The starting design was an antibody Fv modelled against 6-carboxy-5,6,7,8-tetrahydropterin synthase from Acidobacteriota, with its heavy chain gathered around a target loop and its light chain lying along a neighbouring helix. Nothing was measured: all structures and outcomes here are computed predictions.

Target: MAITLSLRRPFVADHFHDLPGFQEDRHGHNWEVEAAVELASEAGEPAFAQALDTWVEAVDYRLLNDLPALAGRNPTAELLAEQAFLHLKDAALEPRWVRIREKANYWALCHAEMTP

Starting design: VH: EVQLVQSGAEVKKPGSSVKVSCKASGYTFRYYALSWVRQAPGQGLEWMGVIIPRSGTTNYAQKFQGRVTITADESTSTAYMELSSLRSEDTAVYYCARYDKNGWYLLAYWGQGTLVTVSS VL: NFMLTQPHSVSESPGKTVTISCTRSSGSISPYVLQWYQQRPGSAPTTVIYEGNKRPSGVPDRFSGSIDSSSNSASLTISGLKTEDEADYYCQSVNLLTGILVFGGGTKLTVL

Modelled complex:
Amino acid sequence: MAITLSLRRPFVADHFHDLPGFQEDRHGHNWEVEAAVELASEAGEPAFAQALDTWVEAVDYRLLNDLPALAGRNPTAELLAEQAFLHLKDAALEPRWVRIREKANYWALCHAEMTP
Amino acid sequence: EVQLVQSGAEVKKPGSSVKVSCKASGYTFRYYALSWVRQAPGQGLEWMGVIIPRSGTTNYAQKFQGRVTITADESTSTAYMELSSLRSEDTAVYYCARYDKNGWYLLAYWGQGTLVTVSS
Amino acid sequence: NFMLTQPHSVSESPGKTVTISCTRSSGSISPYVLQWYQQRPGSAPTTVIYEGNKRPSGVPDRFSGSIDSSSNSASLTISGLKTEDEADYYCQSVNLLTGILVFGGGTKLTVL
């Protein structure tokens, strides 16, 4: 029997947008990441929490546009959700989804494809 | 059409430096990161580092930290890679490559390569 | 830090199928950041597979990619081999925390 456990973490970061037809000056948000992973049991929670905290530490109190790990890509909620999802996979976890809240009424979700 | 055109081949003596240029066209230079990748004769591809042209932010492979400097000039849409304290082992073809718009960490466009030969 | 290990060389006859492996040493291999490049002598690399199994426009459908989680490896499969497929092939991934790219050692494909 497997369980799905979710954890959420707040973080603070600035970003800006500089794309054709989309310009926003540097500004910050109170972000939240929430991730759900499959675990064999509750015993896997510390490794999950550690992996999530490692990701949060990499983005917290940063200008996201300057992070080398984002490779100059435009740091949207959607991009951060994808990047955090990939991070959890790289840490040998099985994420079902990652959700990034940029502001009160805006969330972006990256999810695994469902098995038929 | 995206093009990356590099400077010509160079012959250098040990202990000197080389600066290779990569002129970009067909896209808005500041929006895309560029990597430098080298390949010694008969050897594999070796990633050297990346620059984000808008900010000048760089990230270098540990092996080259302290010897490589990657820069970008938005006004000319040109990136540069300078490698100092050259040794014979630095003889290689040096490529610049641009990251893909949508693919994560895909080097979608490559320059033609610049041969740097380090010999006494 | 991790390494990507490829066989040094592989060979097969025209019309046959070859598979080139790429094994990740630590951490889980992920298709989302796994690329394959082809390099002919004297030329820059070109992409044949990206994101584990996707083909860029112009790449024939006889090139395919897959991931095997149990062996922590990716595979490039080339069916209906042609002499023009003779080249060096590299897999590439990334350290997702640092943004440092990692190439496999490369595989020389000979079509006999």
């Amino acid at each position: 029997m497997a369980i799905t456990l979710s954890l959420r973490r707040p973080f603070v970061a600035d970003h800006f947008h500089d794309l054709p037809g989309f310009q926003e000056d540097r500004h910050g948000h109170n972000w939240e990441v929430e991730a759900a992973v499959e675990l064999a049991s509750e015993a896997g929670e510390p490794a999950f929490a550690q992996a999530l905290d490692t990701w949060v530490e990499a983005v917290d109190y940063r200008l996201l546009n300057d992070l080398p790990a984002l490779a100059g890509r435009n740091p949207t909620a959607e991009l951060l959700a994808e990047q955090a999802f990939l991070h959890l996979k790289d840490a040998a976890l099985e994420p079902r989804w990652v959700r990034i809240r940029e502001k009160a009424n805006y969330w972006a979700l990256c999810h695994a494809e469902m098995t038929p | 059409e995206v093009q990356l055109v590099q400077s010509g081949a160079e012959v250098k003596k040990p202990g000197s430096s080389v600066k290779v240029s990569c002129k970009a066209s067909g896209y808005t230079f500041r929006y895309y990161a560029l990597s430098w990748v080298r390949q010694a004769p008969g050897q594999g591809l070796e990633w050297m580092g990346v620059i984000i042209p808008r900010s000048g932010t760089t990230n270098y492979a540990q092996k080259f930290q302290g010897r490589v400097t990657i820069t970008a000039d938005e006004s000319t849409s040109t990136a540069y890679m300078e490698l100092s304290s050259l040794r014979s082992e630095d003889t290689a073809v040096y490529y610049c490559a641009r990251y893909d718009k949508n693919g994560w960490y895909l080097l979608a466009y490559w320059g033609q390569g610049t041969l740097v030969t380090v010999s006494s | 830090n991790f390494m990507l290990t490829q066989p040094h060389s592989v060979s097969e006859s025209p019309g046959k199928t070859v598979t080139i492996s790429c094994t990740r040493s630590s951490g889980s291999i992920s298709p989302y950041v796994l690329q394959w490049y082809q390099q002919r002598p004297g030329s820059a690399p070109t992409t044949v597979i990206y994101e584990g199994n996707k083909r860029p426009s112009g790449v024939p459908d006889r090139f395919s990619g897959s991931i095997d989680s149990s062996s922590n490896s990716a595979s490039l499969t080339i069916s209906g081999l042609k002499t023009e497929d003779e080249a060096d092939y590299y897999c590439q991934s990334v350290n997702l925390l640092t943004g440092i790219l990692v190439f496999g050692g490369g595989t020389k494909l000979t079509v006999l």

The prefixes H: and L: mark heavy- and light-chain residues, numbered sequentially along each chain; target residues have no prefix. H:R30 formed a salt bridge with D18, H:Y31 covered D18 to P20, and H:R54 rested on F16. All three heavy-chain CDRs met the stretch from P68 to R73, and H:W104 reached onward to L79, E82 and Q83 on the helix. Further along it, L:Y32 and L:L96 contacted L86, L:L97 lay against H87 and nearby T54, and L:R24 paired with D90. Each round modified the incumbent, the best design so far.

Round 1 combined H:K101N and H:G103Y in CDR-H3, where both original residues only grazed R73. The prediction was that these substitutions would improve binding, and both were kept. H:N101 made a backbone hydrogen bond to R73, while H:W104 gained contact with L70 and L:V33 with L86. Removing a positive charge beside an arginine may have helped, although neither substitution was tested alone.

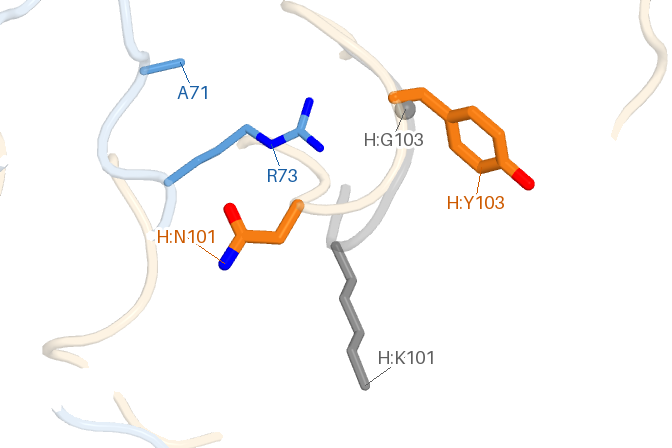
H:K101N and H:G103Y beside A71 and R73, with old side chains in gray, new ones in orange and target residues in blue. The close-ups each come from a single predicted structure, whose polar contacts are dashed; some don't hold up in repeat predictions, and the text doesn't count them.

Round 2 introduced H:N102E and H:Y103D, replacing two residues in marginal contact with R73. This form was predicted to perform worse than the incumbent. H:D103 bonded to R73 through its backbone, but neither acid formed a salt bridge, and L:V33 left L86. The carboxylates may have lost hydration without gaining a charged partner.

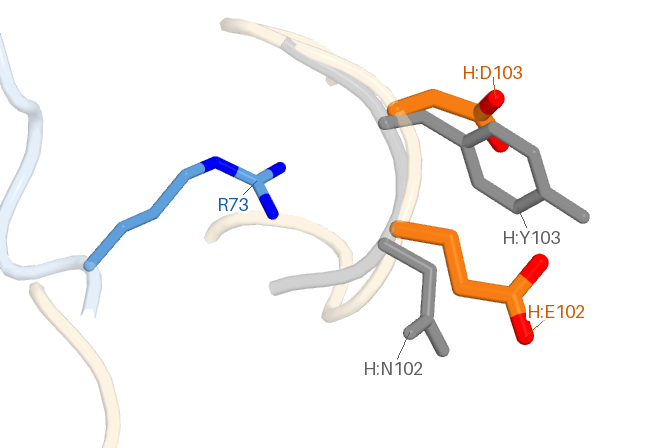
H:N102E and H:Y103D beside R73.

Round 3 tested H:I52N in CDR-H2, where isoleucine rested against G72. Compared with the incumbent, its computed binding was judged far worse. Asparagine only skimmed N65 and G72, and L:V33 lost L86, although H:T57 gained a hydrogen bond to D66. This loop surface probably suited a nonpolar side chain better than an unpaired amide.

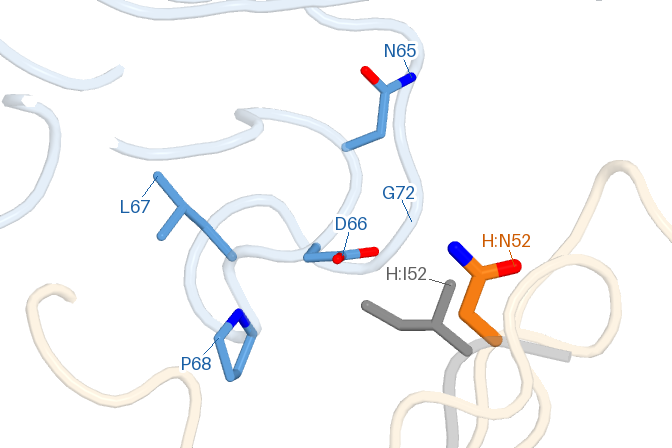
H:I52N with N65, D66, L67, P68 and G72.

Round 4 made H:T57D, replacing a CDR-H2 threonine that lay on P68. With this change, binding was expected to be compromised. The aspartate sat against D66 instead, bringing two negative charges together, and their repulsion was the likely cause.

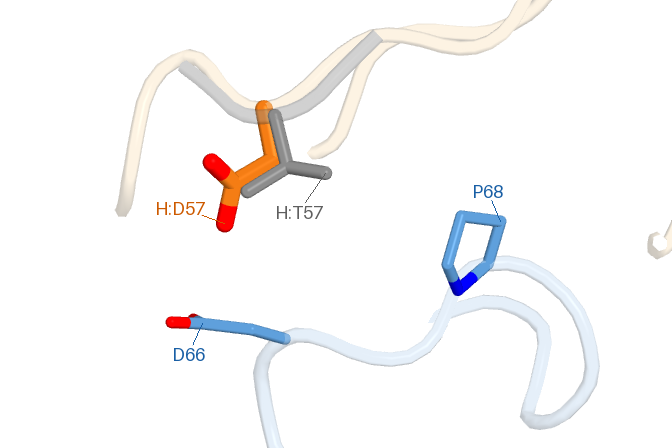
H:T57D near D66 and P68.

Round 5 paired H:A33S with H:N101S. The CDR-H1 alanine had brushed A71 and G72, and the asparagine had bonded to R73 through its backbone. The modelled variant performed worse than the incumbent. H:S33 hydrogen-bonded to the A71 backbone, but H:S101 lost the bond to R73 and L:V33 lost L86. The losses may have outweighed the gain, though the two effects could not be separated.

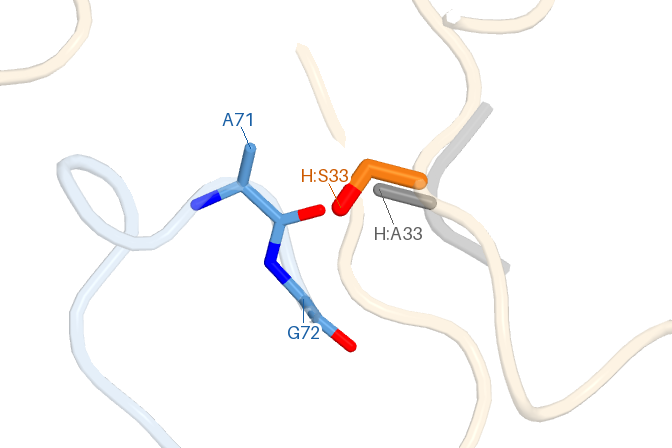
H:A33S beside A71 and G72.

Round 6 tested L:L96V in CDR-L3, where leucine contacted L86 and D90 and made a backbone hydrogen bond to Q83. Predicted binding was judged better than the incumbent's, and the substitution was carried forward. Valine kept those contacts, added packing against Q83 and H87, and bonded to D90 through its backbone. Elsewhere, L:S28 gained a backbone bond with K89 and H:A33 settled on A71. The shorter hydrophobic side chain plausibly let the loop sit closer to the helix.

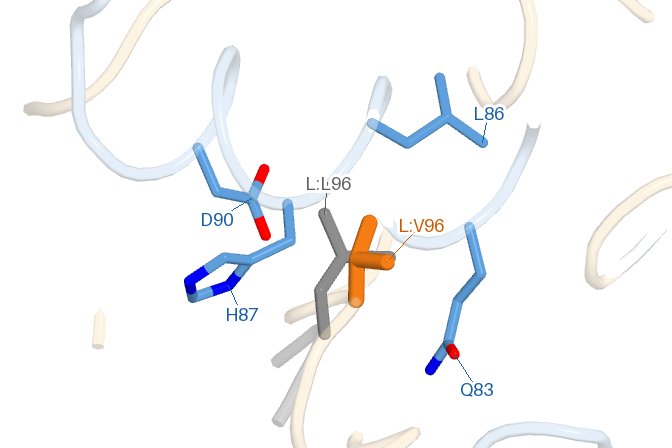
L:L96V with Q83, L86, H87 and D90.

Round 7 combined H:Y31R and L:N95Y, replacing a tyrosine that lay on D18 and P20 and an asparagine that scarcely reached D90. The pair was expected to leave binding essentially unchanged and was not kept. H:R31 spanned D18 to P20, forming a salt bridge with D18 and a hydrogen bond to its backbone, while L:Y95 stayed peripheral. Lost light-chain contacts with T54, L86 and H87 may have offset these gains.

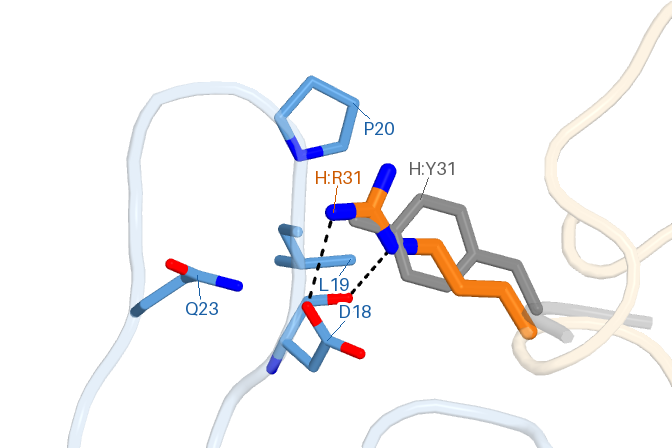
H:Y31R with D18, L19, P20 and Q23.

Round 8 made H:Y31V, removing the same CDR-H1 ring from D18 and P20. In the prediction, this form performed on a par with the incumbent, which stood. Valine merely grazed G72, and L:L97 lost T54. The ring's packing therefore appeared to contribute little.

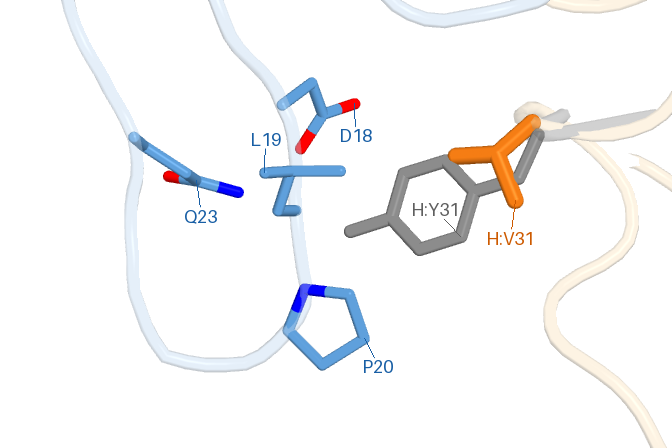
H:Y31V with D18, L19, P20 and Q23.

Round 9 tested L:Y32R in CDR-L1, where tyrosine leaned on L86. Its computed binding was judged equivalent, so the tyrosine stayed. Arginine retained L86 and formed a salt bridge with E82, and H:I52 gained A71. However, L:V33 and L:V96 lost packing on the helix, possibly cancelling the benefit.

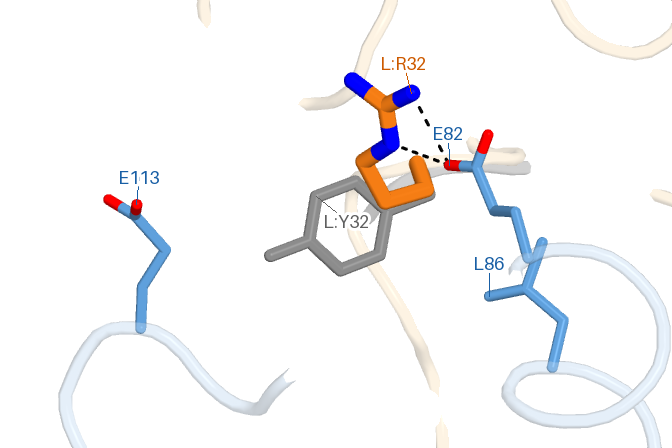
L:Y32R with E82, L86 and E113.

Round 10 joined L:G27Q and L:V33L in CDR-L1. The glycine had lightly touched K89, D90 and A92, and the valine had rested on L86. These substitutions were predicted to compromise binding severely. L:L33 reached both L86 and D90, L:Q27 only brushed D90, and H:Y31 gained a bond to the D18 backbone. Meanwhile, L:S28 lost its backbone bond with K89 and L:V96 its packing on Q83. Added bulk at either position may have disturbed the fit against the helix.

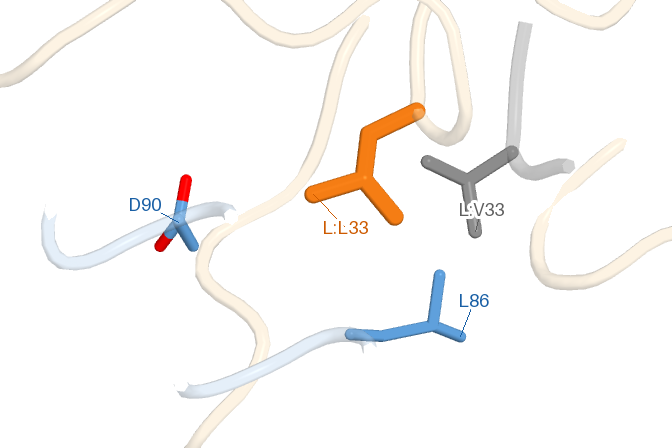
L:V33L beside L86 and D90.

Round 11 made H:Y103D alone, at a tyrosine whose backbone now hydrogen-bonded to R73. The aspartate form was predicted to perform worse than the incumbent. It kept only a glancing contact with R73. Since the round 2 variant had the backbone bond and also fell behind, losing the ring or adding an unpaired charge seemed a likelier cause than losing that bond.

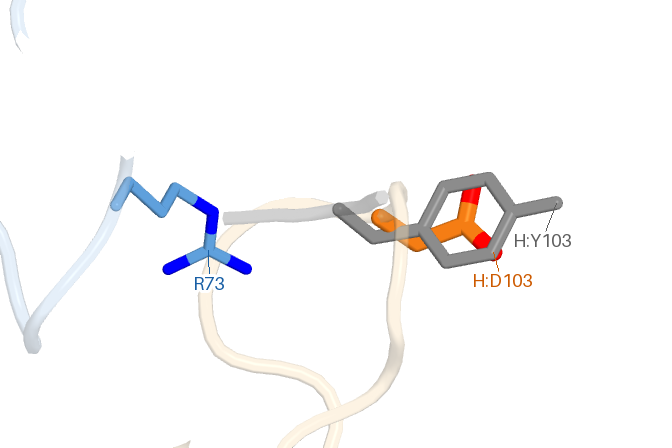
H:Y103D beside R73.

Round 12 tested H:R30K, at the CDR-H1 salt bridge with D18. Set against the incumbent, its modelled binding was equivalent, and it was not adopted. Lysine preserved the bridge, suggesting that either positive side chain could serve.

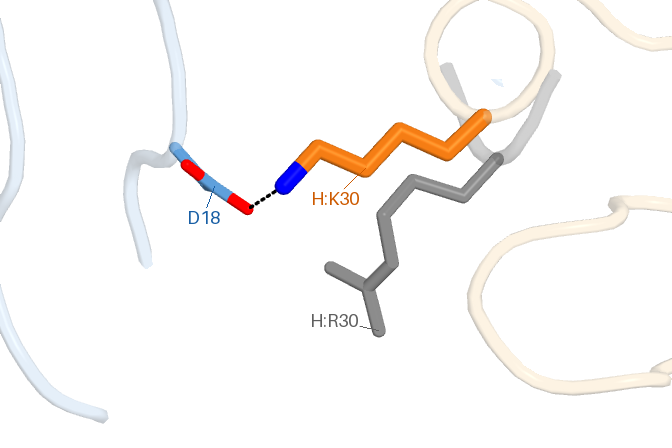
H:R30K beside D18.

Round 13 introduced H:A33W, where alanine sat on A71. Binding was expected to be about the same, and the incumbent remained. Tryptophan spread across D66, L67, P68 and A71, and CDR-H3 gained hydrogen bonds to G72 and R73. However, H:Y31 lost P20, H:I52 lost G72 and H:T57 lost P68, so the large ring seemed to replace its neighbours' packing more than add to it.

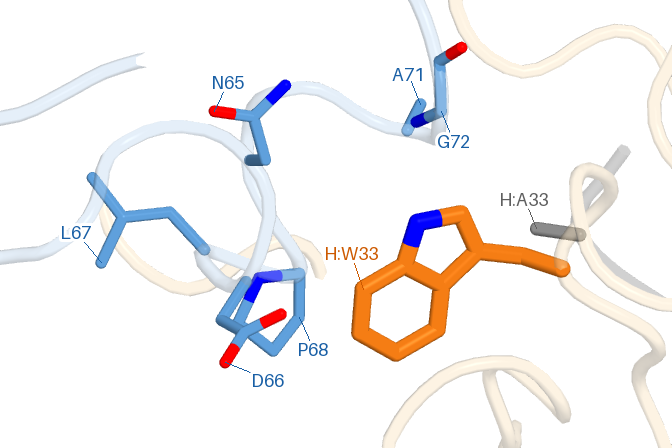
H:A33W with N65, D66, L67, P68, A71 and G72.

Round 14 made L:S30W, at a CDR-L1 serine on the fringe of L86 and K89. This form performed level with the incumbent in the prediction and was set aside. Tryptophan lay against F85, L86 and K89, while L:L97 lost T54. The added packing may have been too peripheral to give a net gain.

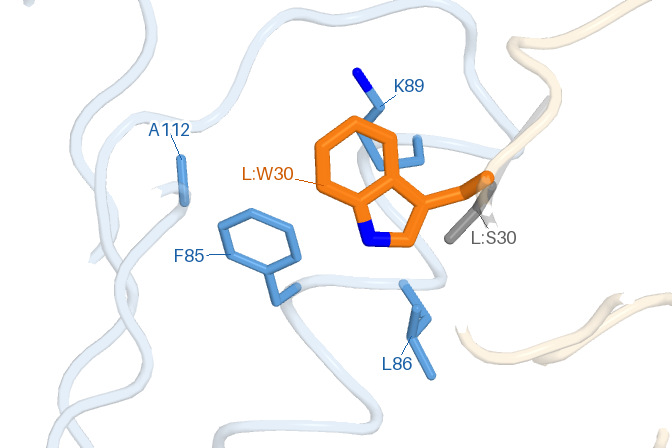
L:S30W with F85, L86, K89 and A112.

Round 15 combined H:Y99A and L:I29Y. The CDR-H3 tyrosine had packed against A71, whereas the isoleucine hardly met K89. Computed binding was judged far worse than the incumbent's. H:A99 had no stable contact and L:Y29 remained marginal. H:N101 lost its bond to R73, and H:W104 lost both its packing and its hydrogen bond with E82, despite new heavy-chain contacts at A71 and G72. H:Y99 may have braced CDR-H3, but a contribution from L:I29Y could not be excluded.

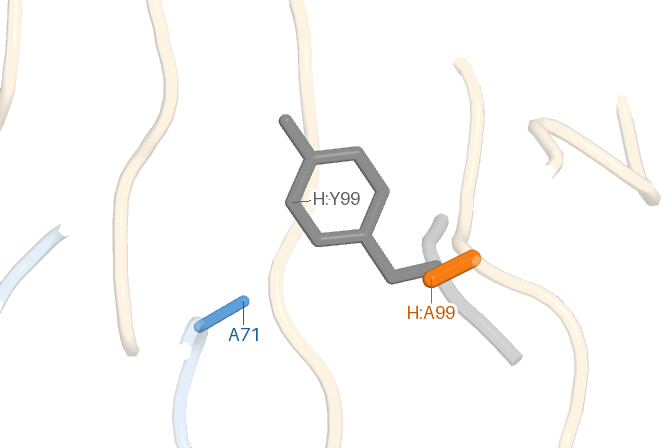
H:Y99A beside A71.

Round 16 tested L:S28G, at a CDR-L1 serine that packed against K89 and shared a backbone-to-backbone hydrogen bond with it. The change was predicted to improve binding and was kept. Glycine bonded to the D90 backbone instead, and L:R24 also gained a bond to that backbone. L:S30 settled on K89 and H:Y105 hydrogen-bonded to Q83, although L:V96 lost its packing there. Glycine's flexibility probably let the loop fit the end of the helix more closely.

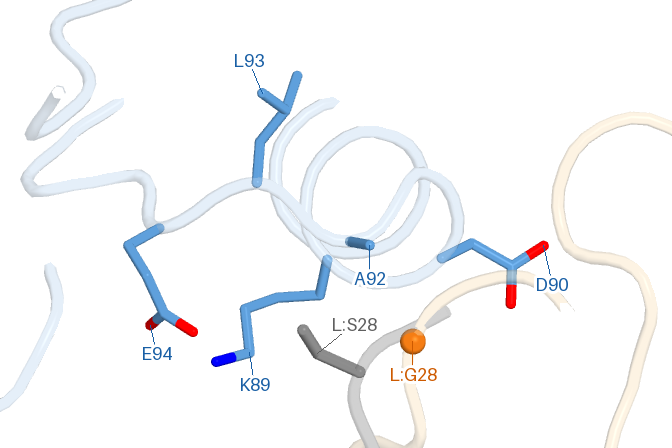
L:S28G with K89, D90, A92, L93 and E94.

Round 17 made H:R54S in CDR-H2, where arginine lay on F16. The serine form was predicted to perform on a par with the incumbent and was not retained. It made no lasting target contact, which suggested that the F16 contact was dispensable.

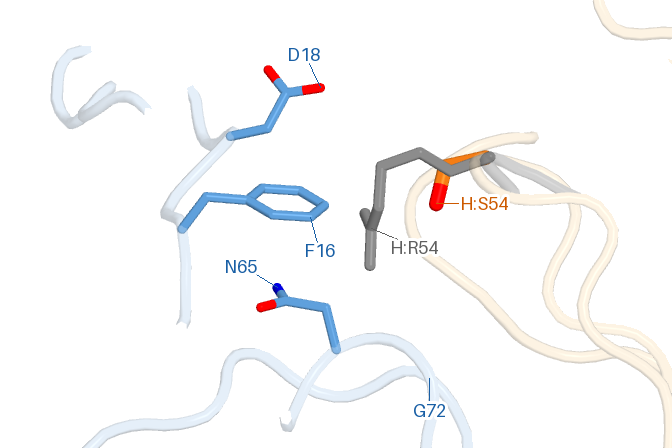
H:R54S with F16, D18, N65 and G72.

The best design overall carried H:K101N, H:G103Y, L:L96V and L:S28G. Its predicted binding was far better than that of the start, and its interface was modelled with confidence.

Final design: VH: EVQLVQSGAEVKKPGSSVKVSCKASGYTFRYYALSWVRQAPGQGLEWMGVIIPRSGTTNYAQKFQGRVTITADESTSTAYMELSSLRSEDTAVYYCARYDNNYWYLLAYWGQGTLVTVSS VL: NFMLTQPHSVSESPGKTVTISCTRSSGGISPYVLQWYQQRPGSAPTTVIYEGNKRPSGVPDRFSGSIDSSSNSASLTISGLKTEDEADYYCQSVNVLTGILVFGGGTKLTVL

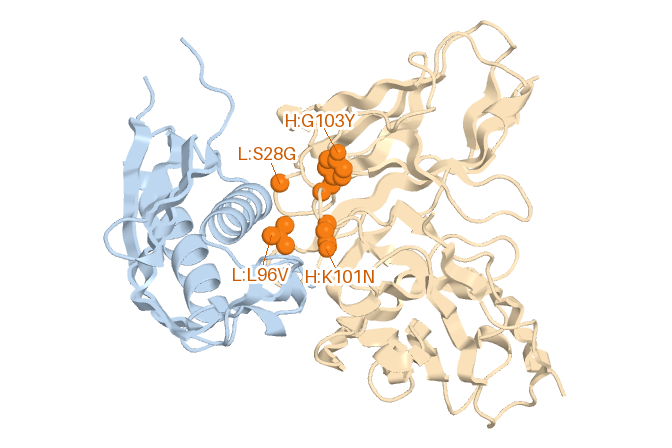
The final complex, with the target in pale blue, the binder in pale orange and side chains that differ from the start as orange spheres.

Overall, the predictions favored a close fit to two target surfaces. On the stretch from P68 to R73, they favored nonpolar isoleucine at H:52, uncharged threonine at H:57 and tyrosine at H:103. Tyrosine at H:99 and asparagine at H:101 were also supported, though only by paired substitutions. H:W104 and H:Y105, never varied, linked this stretch to the helix through aromatic packing and hydrogen bonds. Along that helix, from Q83 to D90, the predictions favored compact residues that allowed backbone hydrogen bonding, namely valine at L:96 and glycine at L:28, with L:R24 pairing with D90.

At the edges, either arginine or lysine at H:30 served D18, while H:31, H:54, L:30 and L:32 tolerated change. Extra tryptophans and salt bridges brought no net predicted gain where other contacts were lost. The changes to avoid were a polar amide at H:52, an acid at H:57 beside D66, and an acid at H:103 despite nearby R73. Less certainly, the predictions also argued against truncating H:Y99 and against enlarging L:G27 and L:V33 together.